Designing a minibinder against a helical face of a RidA family protein

A surface rich in alanine gives a binder little to grip, and nearby carboxylates are costly to strip of water. That was the problem at this site on a RidA family protein from Pseudomonadota, where two helices presented small nonpolar side chains among glutamates and aspartates. The starting design, a 69-residue minibinder, met them mainly with three strands and its C-terminal tail.

Target sequence: MDPQHINPKNLSHRSDVTVWNGVAYVAGIIPPDNSLSIAEQTAEALAIIDGHLAAAGTDKSRLLTALIHMTDVNRDVAEFNAAWSAWLTPGRLPIRTCVQAGLQGSAYFEVTVTAAMPE

Starting binder sequence: SLSLLEKIKALRIRELEGQLVVIVTVDDPDFTHEDAEKVASFLKKELSKLTDLVIYVDFINKADMKKNQ

Predicted structure:
């Protein structure tokens, strides 16, 4: 059985989601508008993640892992958390790693999640 | 209902990736996920009259701002 690759935009360099062995792997998402507040950027990125999870046939209630890379964790994590915590499903939180890293262009953070597929 | 809508501090609507994204800002430690679902259902119902796009409603609760990981 081959991994499923979901690339509706037909990008030449990545898929939105891959699915293998009951797990959906979502592409790292950088917020599309870095002029917004960190909380608003986070809400927009999370809405894009919702769309990718839905395209795979799953949702955020089934999250397994979250990896967050931020250019300045101390400055930005509190505003990120205001949107992140509101987005999560109570009692069904993923594991989370949030670390400081350099990112492309003017990005402040990137969010990468995995989720379990429904049975 | 009407009292939940009064908790909204800001509302932003954007079209992103072929989806309509609604960002609702509240600042209330007593605003629950159940309250959010009620507000989201209302907004989705009203907005679906205006668009065929899939609608996502996401919340920012400023009461949830925490500096720890």
């Amino acid at each position: 059985m081959d991994p499923q690759h979901i690339n509706p935009k037909n990008l030449s360099h990545r898929s939105d989601v891959t699915v293998w062995n009951g797990v959906a792997y979502v592409a790292g998402i950088i917020p599309p508008d870095n002029s917004l507040s960190i909380a608003e950027q986070t809400a927009e990125a999370l809405a894009i993640i919702d769309g990718h999870l839905a395209a795979a046939g799953t949702d955020k209630s089934r999250l397994l892992t979250a990896l967050i890379h931020m250019t300045d964790v101390n400055r930005d994590v509190a505003e990120f958390n205001a949107a992140w915590s509101a987005w999560l499903t109570p009692g069904r939180l993923p594991i989370r790693t949030c670390v400081q890293a350099g990112l492309q262009g003017s990005a402040y953070f990137e969010v990468t999640v995995t989720a379990a597929m429904p049975e | 209902s009407l009292s939940l809508l009064e908790k909204i501090k800001a509302l932003r609507i954007r079209e992103l990736e072929g989806q309509l994204v609604v960002i609702v800002t509240v600042d209330d430690p007593d605003f629950t996920h159940e309250d959010a679902e009620k507000v989201a259902s209302f907004l989705k119902k009203e907005l679906s009259k205006l668009t065929d796009l899939v609608i996502y409603v996401d919340f920012i609760n400023k009461a949830d701002m925490k500096k720890n990981q």

Each mutant was made from the running best and compared with it. All structures and outcomes here were computed from models of the interface, and none was measured.

1. D64Q replaced an aspartate in the binder's tail that rested against target Ser85. The change was predicted to be strongly deleterious. The mutant could not be placed reliably on the target, and the modest original contact did not explain why a longer, uncharged side chain cost so much.

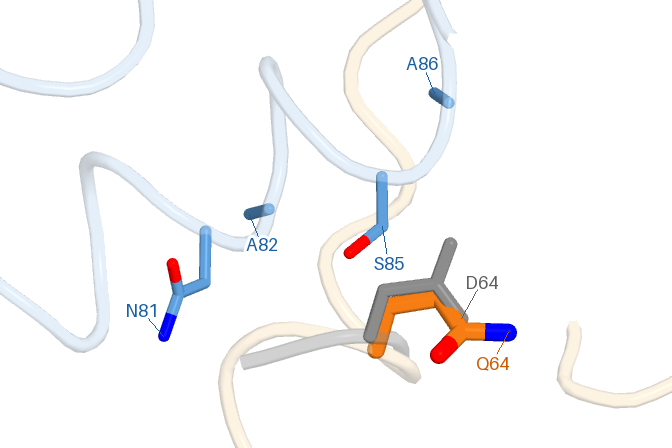
D64Q overlaid on the earlier pose, with the old side chain in gray, the new one in orange and target Asn81, Ala82, Ser85 and Ala86 in blue. Dashes in these pictures mark polar contacts in a single prediction; only those that persist from model to model count as bonds in the text.

2. N61V altered the binder's third strand, where Asn61 made a backbone-to-backbone hydrogen bond with target Ala82. This too was predicted to be strongly deleterious, and no dependable binding mode emerged. Valine can make the same backbone bond in principle, so its branched, nonpolar side chain may have disfavored the local geometry.

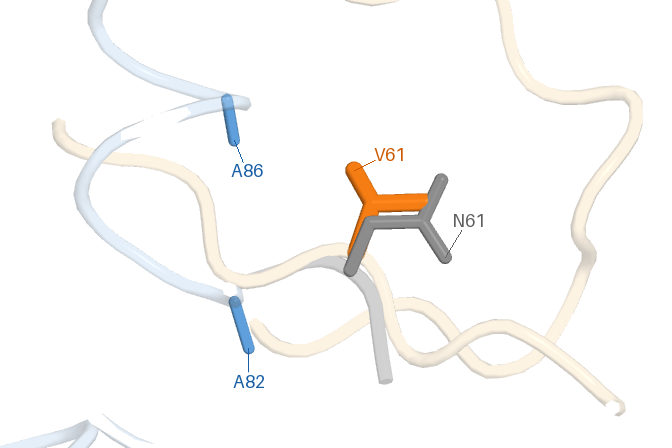
N61V overlaid on the earlier pose, beside target Ala82 and Ala86.

3. K67R exchanged one positive residue for another in the binder's tail, where the lysine only grazed target Val77 and Ala78. The predicted effect was neutral, and the change was not kept. Arginine brushed target Asn74 and Asn81 instead, while binder Asn68 gained a hydrogen bond to target Arg96. Neither positive side chain seemed engaged enough to matter.

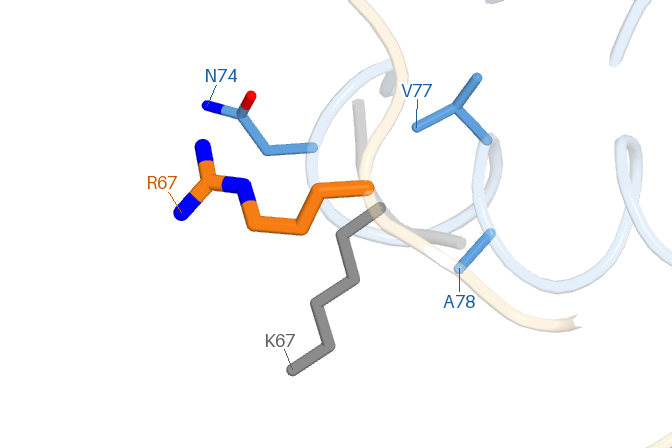
K67R with target Asn74, Val77 and Ala78.

4. N61E put a carboxylate at the binder position whose backbone bonded to target Ala82. It was predicted to be deleterious, though less so than valine. The binder's placement was again uncertain. A polar side chain may have been easier to accommodate here, while still lacking asparagine's particular conformational preferences.

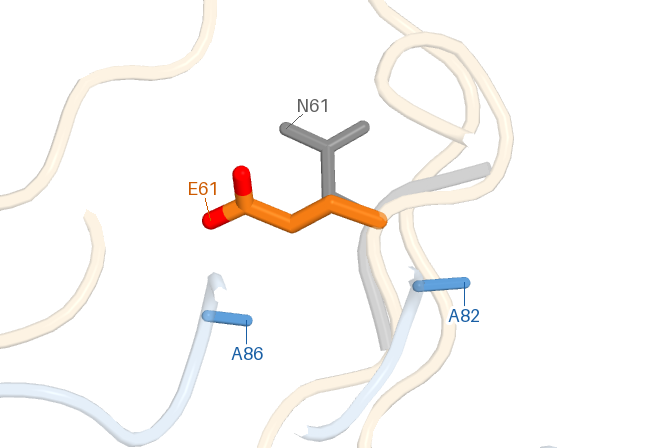
N61E with target Ala82 and Ala86.

5. L16Y enlarged a residue in the binder's first strand that lay against target Pro32 and Glu44. The prediction was strongly deleterious. Without a trustworthy model of the complex, the cause could only be inferred: a rigid phenol ring may not have fitted the space that leucine occupied.

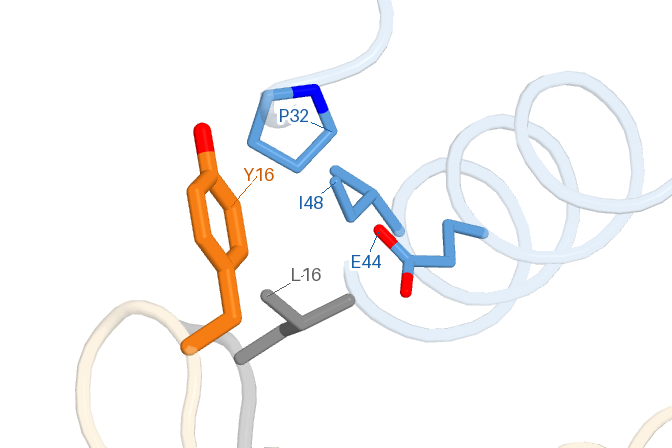
L16Y with target Pro32, Glu44 and Ile48.

6. N61L replaced binder Asn61, the backbone partner of target Ala82, with a nonpolar residue of similar size. Leucine was predicted to be strongly deleterious and left the binding mode unresolved. Both hydrophobic replacements had now fared worse than glutamate, suggesting that polarity mattered here along with backbone geometry.

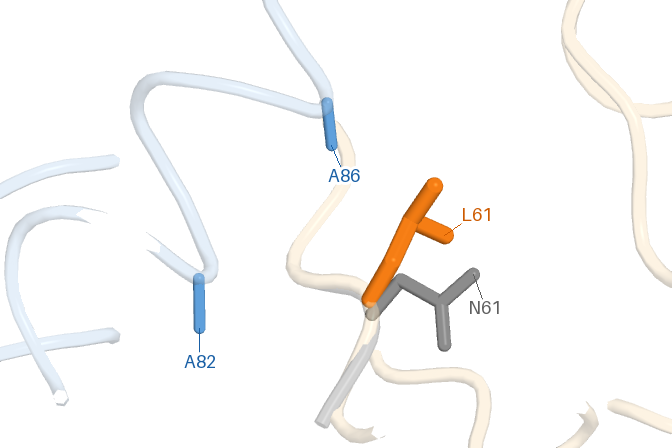
N61L overlaid on the earlier pose, near target Ala82 and Ala86.

7. I60V removed one carbon from a residue in the binder's third strand that spanned both target helices, touching Ala39, Glu40 and Ala43 on one and Ala82 and Ala83 on the other. This small trim was predicted to be strongly deleterious. No convincing complex remained, perhaps because the target's short alanines could not fill the gap.

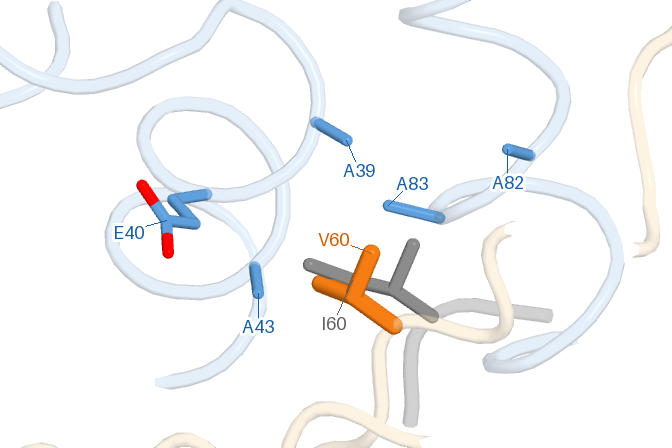
I60V with target Ala39, Glu40, Ala43, Ala82 and Ala83.

8. Q19M changed a glutamine in the binder's second strand that made only glancing contact with target Ala47, Ile48 and Gly51. It was predicted to be beneficial, and the mutant became the running best. Methionine settled against target Ile48, and binder Gln69 gained a backbone hydrogen bond to target Arg96. A flexible, nonpolar side chain probably suited the isoleucine's surface better than an amide did.

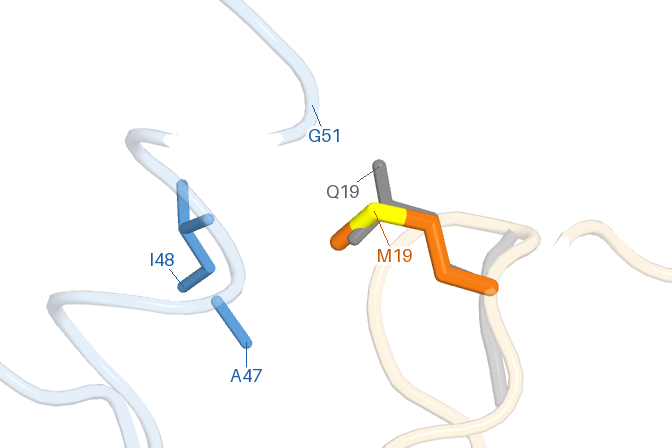
Q19M with target Ala47, Ile48 and Gly51.

9. I60T made binder Ile60 smaller and more polar where, in the running best, it contacted target Ala39, Glu40, Ala82 and Ala83. The predicted effect was strongly deleterious, with no reliable docked arrangement. Like valine, threonine kept the branching but lost reach, and its hydroxyl probably found little to bond with among the methyl groups.

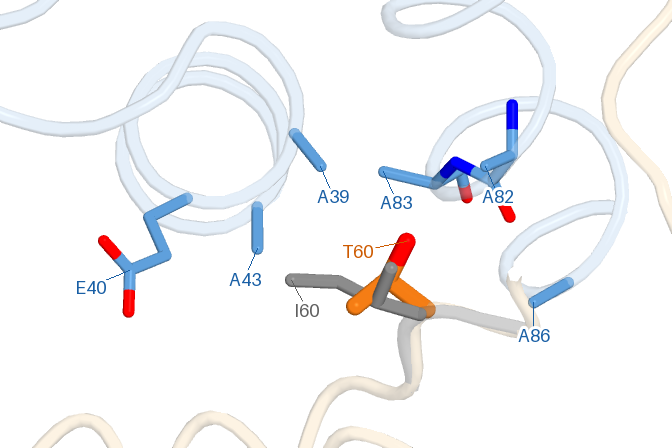
I60T with target Ala39, Glu40, Ala43, Ala82, Ala83 and Ala86.

10. N68M replaced a residue in the binder's tail that had a backbone hydrogen bond to target Asn81. This change was predicted to be neutral and was not carried forward. Methionine lay against target Val77 and Ala78, but the bond to Asn81 disappeared, as did that between binder Gln69 and target Arg96. The added packing may simply have offset the lost bonds.

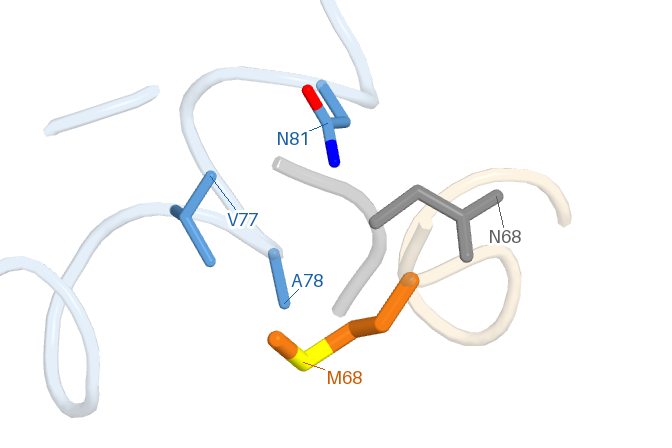
N68M with target Val77, Ala78 and Asn81.

11. V21W introduced an indole into the binder's second strand, where valine sat on target Ala47. Tryptophan was predicted to be deleterious. The binder adopted a different pose, with the new ring against target Ile30, Pro31 and Pro32. Most likely the strand had lain too close to the helix to admit so large a residue.

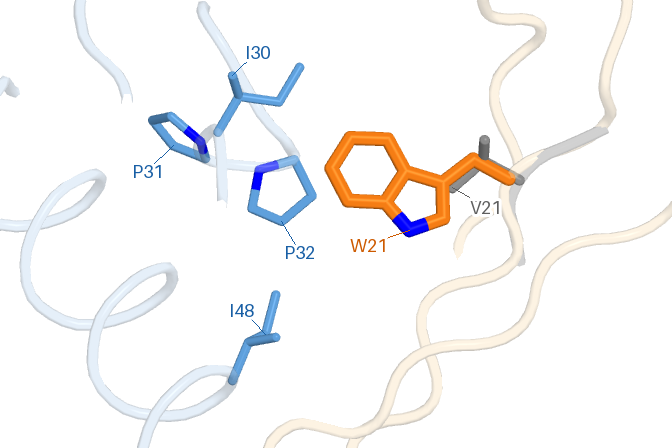
V21W with the earlier binder overlaid on the new pose, beside target Ile30, Pro31, Pro32 and Ile48.

12. I60L kept the size of binder Ile60 but moved its branch point, amid target Ala39, Glu40, Ala82 and Ala83. Even this isomer was predicted to be strongly deleterious. Leucine touched target Ala43 in place of Ala82, and the hydrogen bonds from binder Asn61 to target Ala82 and from binder His33 to the backbone of target Leu88 were lost. Among other shifts, binder Glu17 came near the like-charged target Asp16. Together with valine and threonine, this suggested a need for isoleucine's shape as well as its volume.

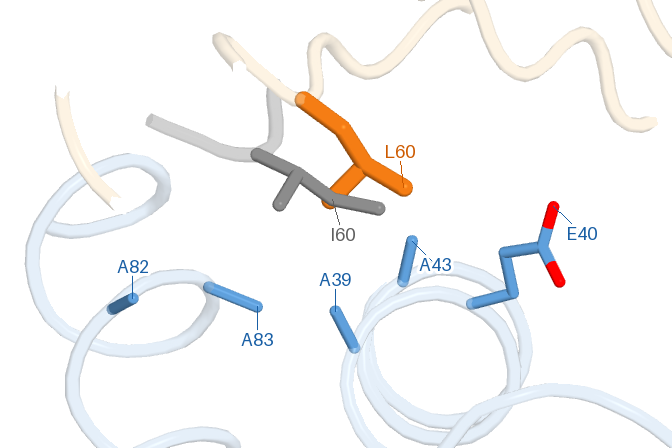
I60L with target Ala39, Glu40, Ala43, Ala82 and Ala83.

13. Q69Y changed the binder's C-terminal residue, which had a backbone hydrogen bond to target Arg96. The mutant was predicted to be deleterious. Tyrosine found no consistent partner. Target Ala82 lost its contacts with binder Ile60 and Asn61, while binder Met65 moved onto it from target Ala78. A change at the tip of the tail thus appeared to disturb the central interface.

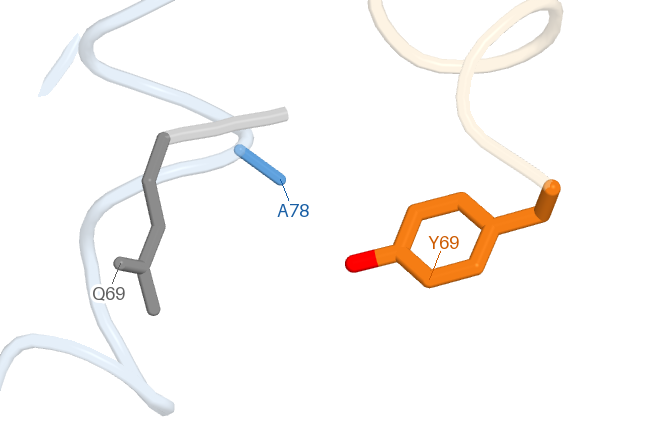
Q69Y with the earlier binder overlaid on the new pose, showing target Ala78.

14. R14V replaced an arginine in the binder's first strand that formed salt bridges with target Asp33 and Glu44. The change was predicted to be beneficial and joined Q19M in the running best. Valine only skimmed target Glu44, and the backbone bonds from binder Asn68 and Gln69 to target Asn81 and Arg96 were lost, so the contacts did not explain the gain. Possibly valine's preference for strands outweighed salt bridges that had to compete with water.

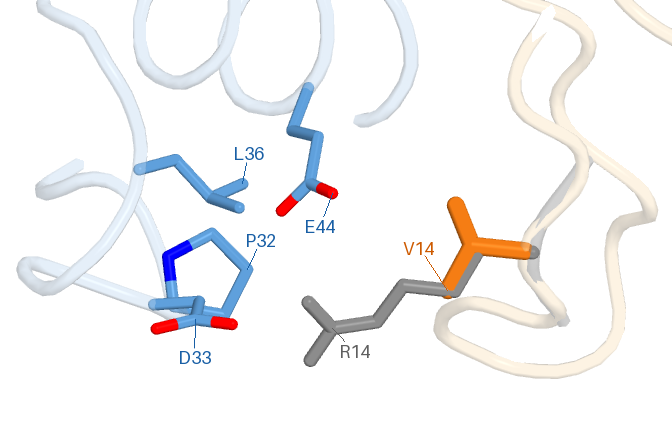
R14V with target Pro32, Asp33, Leu36 and Glu44.

15. Y56R placed a positive charge in the binder's third strand, where tyrosine covered target Asp50 and Gly51. Arginine was predicted to be strongly deleterious. It formed a salt bridge with Asp50 but no longer covered Gly51. Binder Met19 also left target Ile48, and binder Asp58 lost its hydrogen bond to the backbone of target Ala47. A flat ring probably matched the surface exposed at the glycine in a way that an ion pair could not replace.

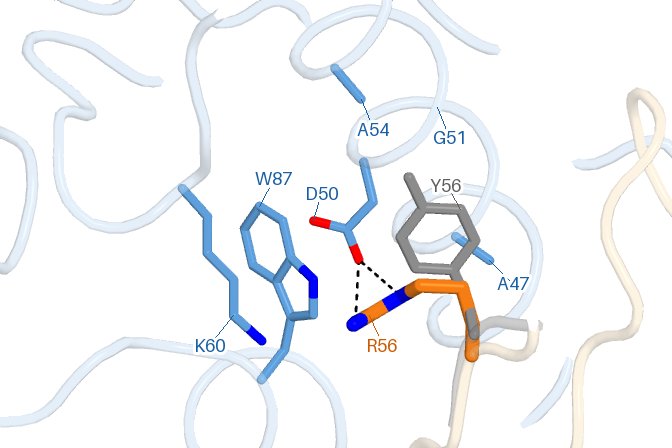
Y56R with target Ala47, Asp50, Gly51, Ala54, Lys60 and Trp87.

16. D64W put a large aromatic residue in place of the binder aspartate that leaned on target Ser85. The prediction was neutral, so aspartate stayed. Tryptophan kept that contact and extended to target Ala86, to no evident advantage. A negative charge was apparently dispensable here, at least in this running best, which left the earlier glutamine result unexplained.

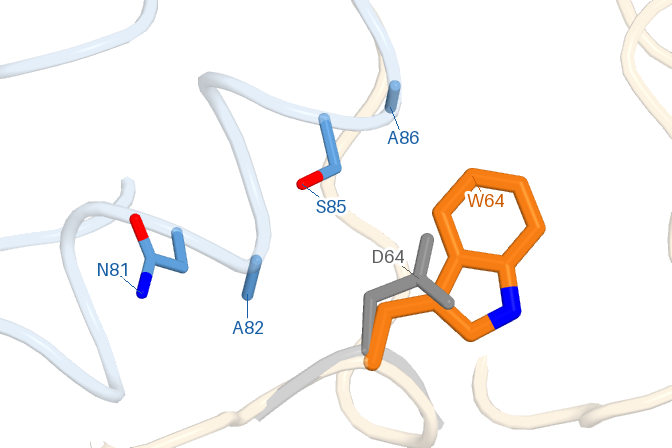
D64W with target Asn81, Ala82, Ser85 and Ala86.

17. D58N turned a carboxylate into an amide in the binder's third strand, where Asp58 hydrogen-bonded to the backbone of target Ala47 and lay close to target Asp50. It was predicted to be beneficial and was kept. Asparagine bonded to the backbone of target Ala43 instead. The binder's tail gained backbone bonds from Asn68 to target Asn81 and Arg96 and from Gln69 to target Arg96, although binder Met19 lost its packing against target Ile48. The amide probably relieved charge repulsion while supplying a good donor for a backbone carbonyl.

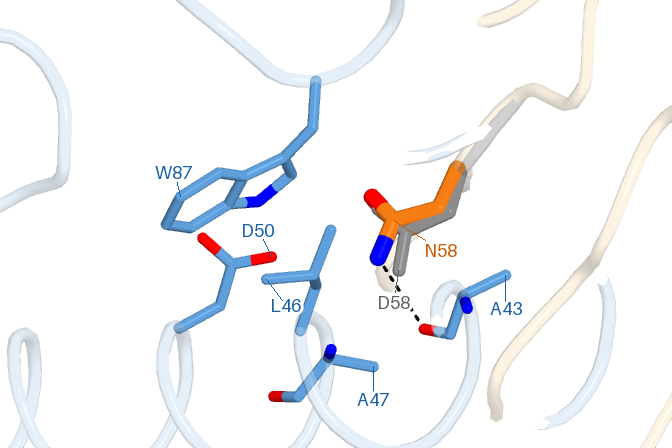
D58N with target Ala43, Leu46, Ala47, Asp50 and Trp87.

The best design overall combined R14V, Q19M and D58N, which together were predicted to be strongly beneficial relative to the start. Its interface was modelled with confidence.

Final binder sequence: SLSLLEKIKALRIVELEGMLVVIVTVDDPDFTHEDAEKVASFLKKELSKLTDLVIYVNFINKADMKKNQ

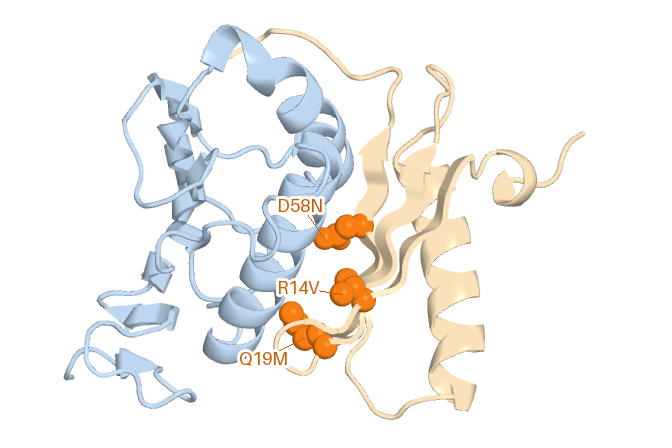
The final complex, with the target in pale blue, the binder in pale orange and the side chains that differ from the start as orange spheres.

Taken together, the predictions favored a close fit to the target's small side chains. Binder position 60 needed isoleucine to span the two helices, and even its near relatives fared badly. Beside it, binder Asn61 bonded to the backbone of target Ala82 and outperformed every replacement tried. The binder also did better with Leu16 against target Pro32 and Glu44, a compact Val21 on target Ala47, and an aromatic Tyr56 over target Asp50 and Gly51, although only one alternative was tried for each.

Around that center, the predictions favored uncharged binder residues: valine at 14, methionine at 19 and asparagine at 58. Untested binder positions supplied further contacts in the final model, including salt bridges from Arg12 to target Glu44 and from Glu17 to target Lys9, and hydrogen bonds from His33 to the backbone of target Ser85 and Leu88. The tail held target Asn81 and Arg96 through backbone bonds and gained nothing from the larger side chains tried there. The models argued against extra bulk at binder positions 16 and 21, a carboxylate close to target Asp50, and giving up aromatic packing for a salt bridge merely because the target surface was acidic.